The target, a DUF3251 domain-containing protein from Spirochaetaceae: MPVRRRLTALTLLLLLGLAGPLFSQEEAVEGLTDSIDAFLEGALRININARIVDPGLNETVWTMDLTRVTIGGRSVRVRLDGANIVVVADFTPYWENEEDLLLVAQGQTWITDDRERGKTTYRTSFTTLPIRLGEPIIFLPLGSDSDLDTGHIGQLNIELEIYVERYQS

The starting design, an 87-residue minibinder: RTRVRASARGGGEYANWRASISSPNSLRSLRGASPPLQRAYHLFEAVFREVVASSGSDDLSDEELDELRDLTLVALLEAAREIRAAR

A model of the two together, with the target as the first chain:
Amino acid sequence: MPVRRRLTALTLLLLLGLAGPLFSQEEAVEGLTDSIDAFLEGALRININARIVDPGLNETVWTMDLTRVTIGGRSVRVRLDGANIVVVADFTPYWENEEDLLLVAQGQTWITDDRERGKTTYRTSFTTLPIRLGEPIIFLPLGSDSDLDTGHIGQLNIELEIYVERYQS
Amino acid sequence: RTRVRASARGGGEYANWRASISSPNSLRSLRGASPPLQRAYHLFEAVFREVVASSGSDDLSDEELDELRDLTLVALLEAAREIRAAR
């Protein structure tokens, strides 16, 4: 039996068992119904296309698609590991209304310089973006090209393209 | 079971890039969530705790726990859809 179907059956049994002790039977049914509807209406899918772009050619040289189901207020974390760099980006969607979200993006980047052994540069970034469902945005954990004046690299442009949609299935 | 599609582009220097996606355990907050949604989230956490307890292992790695949490969230959404459809 697939793990997913087994988890669905367990989840149904737990929902029925946990609801009873918290409410009278009539109130428990009403509370559960409201919670089920809110859960389904608030469920989100975050889609992220991570890209490494060669700045000289403006051409994507590495890409990966990542997806995760979440709800409002619950962060999703993307981690990218390269030879000399680690990027961690957290994305937290908050509902503003039926179609509008506030997306909080927080980035942390560790860069090791090959020429200076033991040197690690740490950078942070923080962006709050009003977005609409289905609207792609791009997060740049290293900042714009003008912010990449480190002098030692044919620089890597890292792009995280995000769009958020309702999880409807 | 992270949904990942890697490009074959960029051999050599770029071939070693890796990416993963997870859901950090602690949450920014439930701030702004309606009371029914907050209750649903607490129920999800309770269900997840029971799923972990039912696994029969106390030695799950953080990666294994994250995957199980994701599966639990999806299963809960699927169960919720079935309950709504039965109404």

The site spans the target's helices around Leu15 and Phe39 and its strands from Trp62 to Asp81. The binder lays a short strand (residues 18 to 22) alongside the target's Arg77 to Asp81 and rests its third and fourth helices on the helical region. All the structures and binding outcomes here are computed, and none has been measured.

Each step makes changes to the current lead, which at first is the starting design.

How does affinity respond to R1H, A6E and R87K?

Prediction: It holds about steady, so the lead stays. Binder positions 1 and 6 graze the target at most, before and after. At the binder's tail, Lys87 gives up the arginine's salt bridge to target Asp37, but binder Arg84 picks it up, which may compensate.

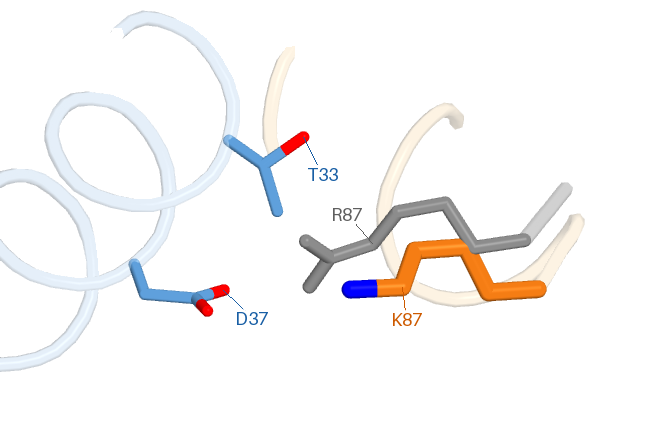
R87K beside target Thr33 and Asp37, with the old side chain gray, the new one orange and target residues blue. The close-ups each come from a single predicted structure, whose polar contacts are dashed; the text follows the consensus of the predictions, so the two can differ.

Do A19G, L76K and E82A reduce affinity?

Prediction: Yes, sharply, and they are dropped. The variant has no reliable modelled pose, so the clues lie in the old contacts. Binder Ala19 sits against target Trp62 and Met64, Leu76 against target Thr11, Leu15 and Phe39, while Glu82 is peripheral. Glycine may loosen the strand, and lysine brings charge to a greasy patch; either could be responsible.

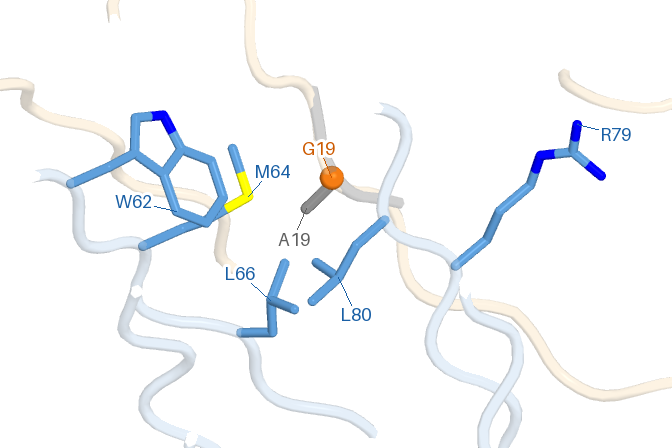
A19G with target Trp62, Met64, Leu66, Arg79 and Leu80.

Are A40G and R87P a help, a hindrance or neither?

Prediction: Neither, really, and the lead is unchanged. In the binder's third helix, Gly40 keeps only a trace of alanine's contact with target Ser35 and Phe39, though binder Phe44 now reaches that same Phe39. Pro87 lets go of the target altogether, suggesting that the tail's salt bridge is dispensable.

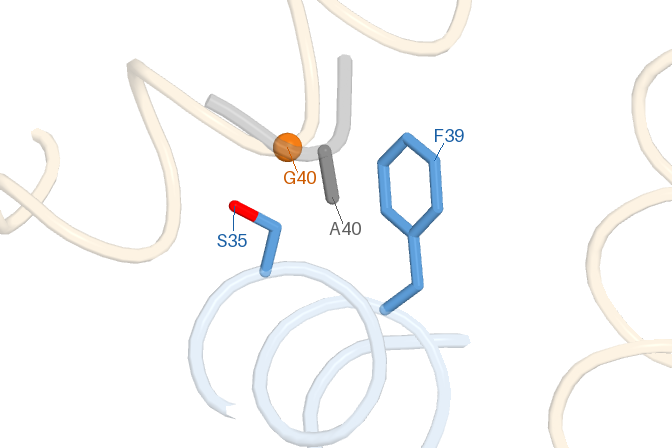
A40G next to target Ser35 and Phe39.

Next to the current lead, is the variant with R28E, R69Q and A80R a tighter or a looser binder?

Prediction: Looser, so it is set aside. Binder Arg80 keeps alanine's contacts with target Ile36 and Leu40 and adds a salt bridge to target Asp37, while Gln69 removes a like-charge encounter with target Arg74. Both look favorable, but binder position 28 loses target Thr92, and binder Pro36 loses target Asp34 and Ser35. Those losses may outweigh the gains.

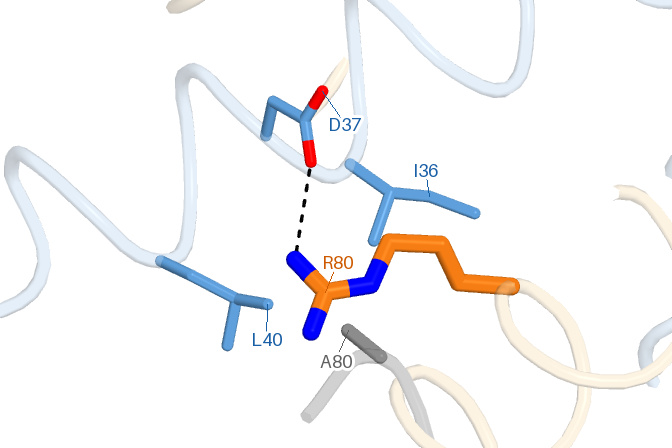
A80R with target Ile36, Asp37 and Leu40, the old binder overlaid on the new pose.

What happens to affinity with V4E and L76R?

Prediction: It falls steeply, and the lead stays. Binder Val4 has little contact to lose. In the fourth helix, Arg76 still touches target Phe39 but loses Thr11 and Leu15, and other binder residues come away from target Leu7, Leu14 and Leu15. Together with the lysine variant, this suggests that a positive charge suits this hydrophobic spot poorly, though neither substitution is tested alone.

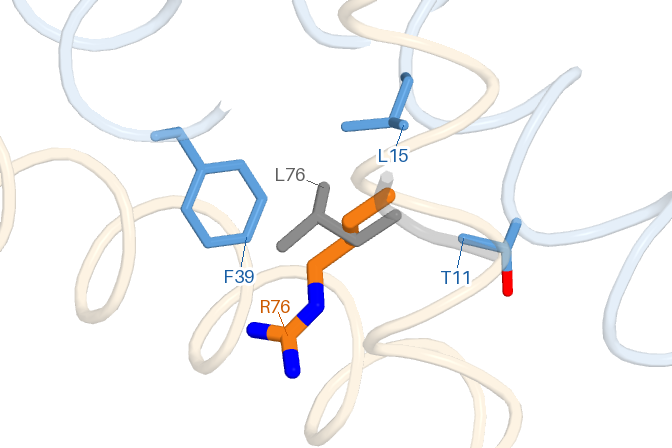
L76R among target Thr11, Leu15 and Phe39.

Do R1Q and R3K weaken binding?

Prediction: No, they leave it much as it is, and are not kept. At the binder's N-terminus, Gln1 brushes target Thr67 instead of Arg4, and Lys3 loses a faint touch on that threonine. Such marginal contacts probably contribute little.

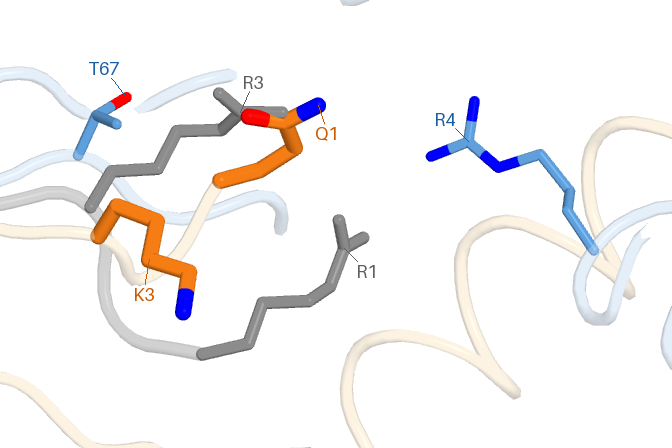
R1Q and R3K near target Arg4 and Thr67.

What is the verdict on R18H and V51T: help, hindrance or neither?

Prediction: Neither, so the lead stands. Binder residue 18 hydrogen-bonds to target Asp81 backbone to backbone, which histidine does just as arginine does. In the third helix, Thr51 is about the size of valine and still rests on target Leu7. Binder Glu50 loses target Leu14 at no evident cost.

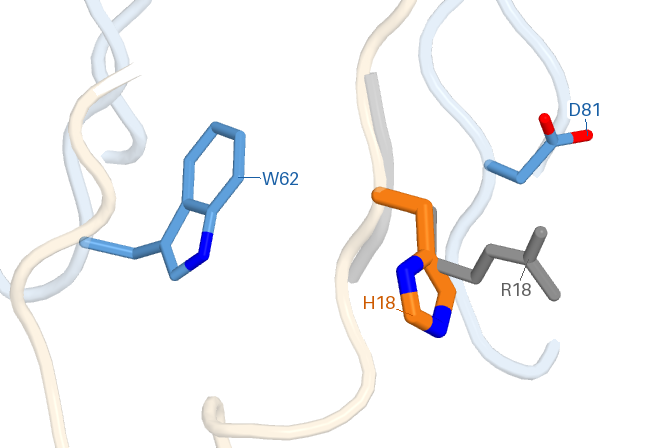
R18H beside target Trp62 and Asp81.

Do S22D and L77M make for a tighter or a looser binder?

Prediction: Looser, and both are discarded. Binder Asp22 keeps the backbone pairing with target Arg77, and binder Met77 meets target Phe39, Ala43 and Tyr167 just as leucine does. These contacts don't explain the decline. Subtle repacking may contribute, since binder Ile21 slips off target Thr67 and binder Pro36 off target Asp34 and Ser35.

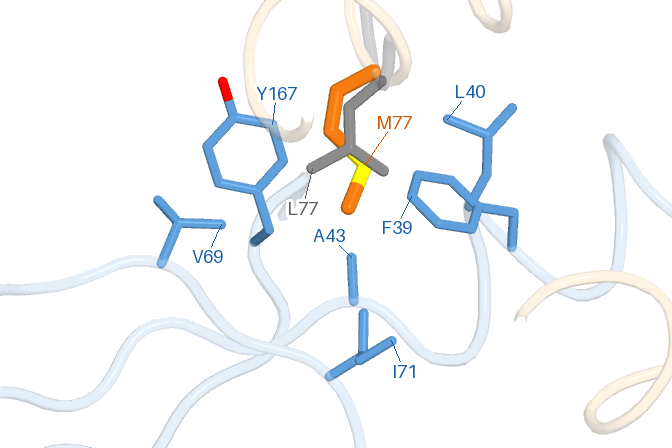
L77M among target Phe39, Leu40, Ala43, Val69, Ile71 and Tyr167.

Where does affinity go with V4L and S26D?

Prediction: It rises, and this variant becomes the current lead. In the binder's first helix, Leu4 skims target Thr67 where valine skims target Asp65. Binder loop position 26 has no lasting target contact as either serine or aspartate. The contacts offer no explanation for the gain.

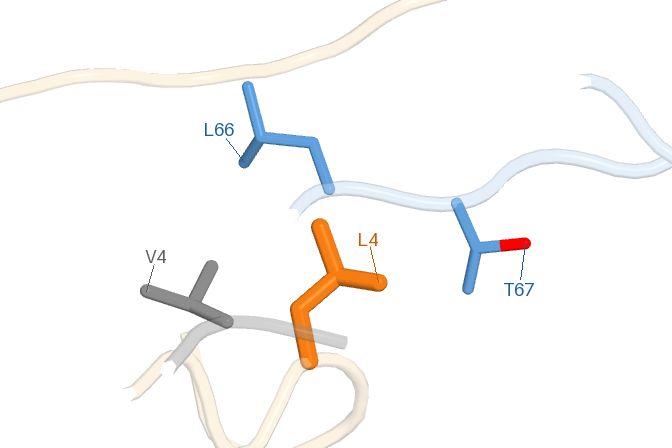
V4L near target Leu66 and Thr67, the old binder overlaid on the new pose.

Do R1E and V74W lower affinity?

Prediction: No, it is about the same, and the lead stays. Binder position 1 remains off the target. In the fourth helix, the bulky Trp74 loses valine's contact with target Val69, while binder Leu27 and Arg28 gain contacts along the target's Gly73 to Ser75 loop. The loss and gains may cancel.

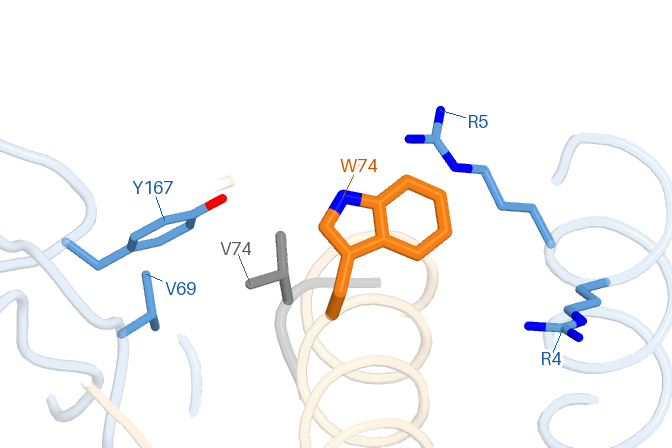
V74W with target Arg4, Arg5, Val69 and Tyr167.

Would S7R, S29G and P36R help binding, hinder it or do neither?

Prediction: They help, and all three join V4L and S26D in the current lead. In the third helix, binder Pro36 touches target Asp34 and hydrogen-bonds through its backbone to target Ser35. Arg36 instead lies along target Asp34, Asp37 and Ala38, forming salt bridges with Asp34 and Glu41. A long, positive side chain is a natural match for this acidic face.

The credit may be shared, though. Binder position 29 trades a hydrogen bond to target Gly73 for one to target Tyr94, and binder Leu30 now pairs with the Gly73 backbone. Binder position 7 merely loses some glancing contacts.

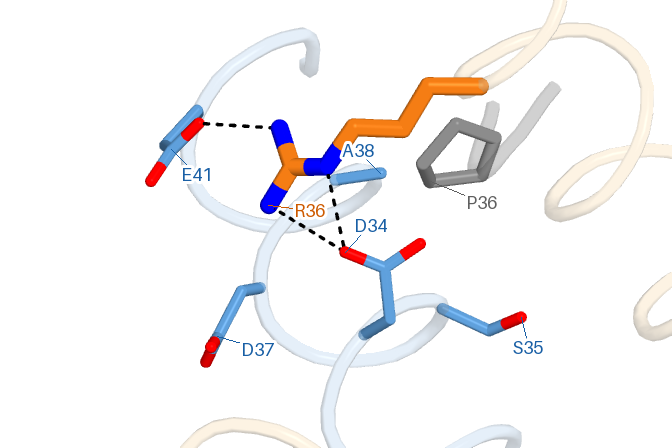
P36R with target Asp34, Ser35, Asp37, Ala38 and Glu41.

Against the current lead, is the variant with L4K, W17F and P24Q tighter or looser?

Prediction: Looser, so it goes no further. Binder position 4 is clear of the target either way. Just before the binder's strand, Phe17 keeps tryptophan's partners, including target Ile52, Trp62 and Ile85. Just after it, Gln24 gains hydrogen bonds to target Ser75 and Arg77 but loses proline's contact with target Val76. Binder Asp66 also loses its salt bridge to target Arg68. A smaller ring or a floppier loop might cost more than the new bonds repay.

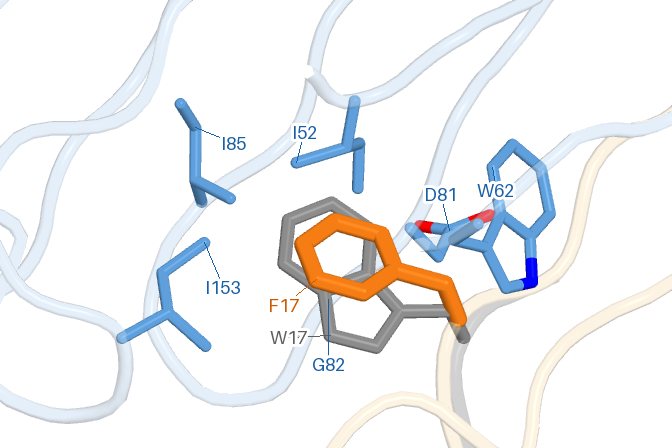
W17F among target Ile52, Trp62, Asp81, Gly82, Ile85 and Ile153.

How do L30R, E50M and L71I affect affinity?

Prediction: It drops a long way, and the lead is retained. Binder Arg30 loses leucine's backbone pairing with target Gly73, and neighboring Gly29 loses its bond to target Tyr94. Binder Met50 no longer reaches target Leu14, although Ile71 sits closer against target Leu7. Since the Leu14 contact vanishes harmlessly in an earlier step, disruption around position 30 is a likelier cause.

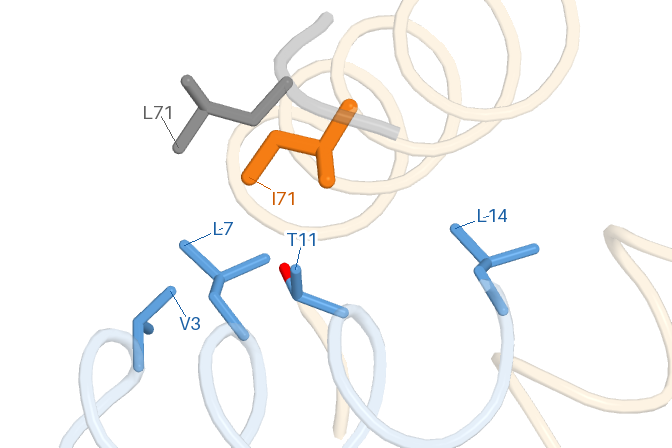
L71I with target Val3, Leu7, Thr11 and Leu14.

Do R18W, A19Q and A40V cost the binder affinity?

Prediction: Yes, a great deal, and none is kept. The pose shifts: binder Trp18 loses the backbone pairing with target Asp81, Gln19 loses alanine's contacts with target Trp62, Met64 and Leu66, and binder Trp17 leaves its hydrophobic patch. Binder Val40 stays on target Phe39, exchanging Ser35 for Ala38 and Ile71. Larger side chains on the strand may pry this end loose, but no single change can be blamed.

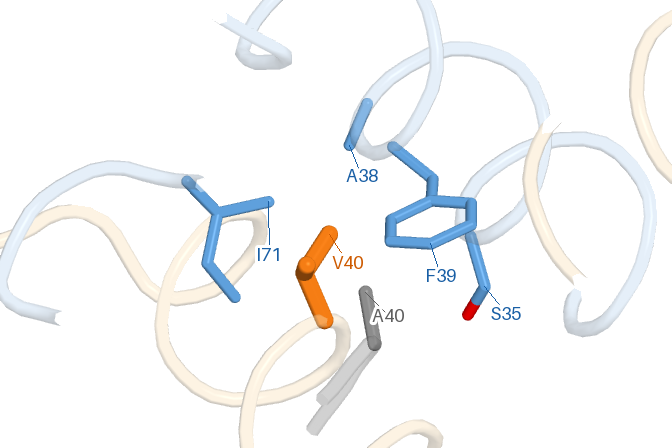
A40V beside target Ser35, Ala38, Phe39 and Ile71.

Are G12P, L37F and A80P a help, a hindrance or neither?

Prediction: A major hindrance, so the lead stays. The binder adopts a different pose, with Phe37 away from leucine's partners, target Ala38 and Gly72, and Pro80 away from target Ile36 and Leu40. Binder position 12 has no stable contact in either form. Proline lacks the backbone NH that a helix needs, so distortion of the fourth helix is one plausible cause.

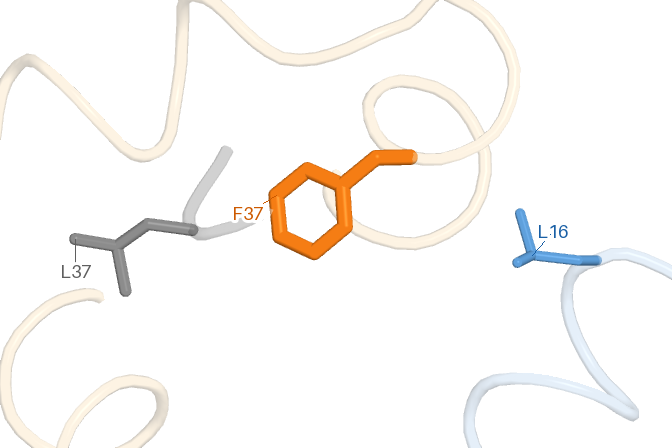
L37F near target Leu16, the old binder overlaid on the new pose.

The best design carries V4L, S7R, S26D, S29G and P36R. It is predicted to bind far better than the start, with a confidently modelled interface.

Its sequence: RTRLRARARGGGEYANWRASISSPNDLRGLRGASPRLQRAYHLFEAVFREVVASSGSDDLSDEELDELRDLTLVALLEAAREIRAAR

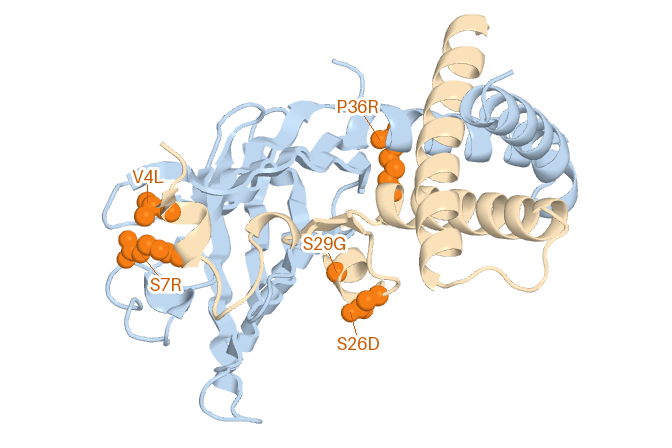
The final complex, with the target pale blue, the binder pale orange and side chains that differ from the start as orange spheres.

So what does this target want? The predictions favor a binder strand whose residues 18, 20 and 22 pair with the backbone of target Asp81, Arg79 and Arg77. Around that pairing, the best design has a large aromatic at 17, a small alanine at 19, a hydrophobic Ile21 and Pro24. Along the target's helices, the predictions favor nonpolar binder side chains: Leu76 against Leu15 and Phe39, Leu77 against Phe39 and Ala43, and a small Ala80 against Ile36 and Leu40.

Charge appears most useful where it meets its opposite, with binder Arg36 at target Asp34 and Glu41, and binder Asp66 and Asp70 at target Arg68. Backbone bonds from binder positions 29 and 30 also seem worth preserving, while positions 1, 3 and 87 look tolerant.

Because the changes come in groups, the cautions are inferences: avoid positive charge at binder position 76, glycine or a long polar side chain at 19, and arginine or proline at 80. An extra salt bridge or hydrogen bond does not guarantee better predicted binding when other contacts slip.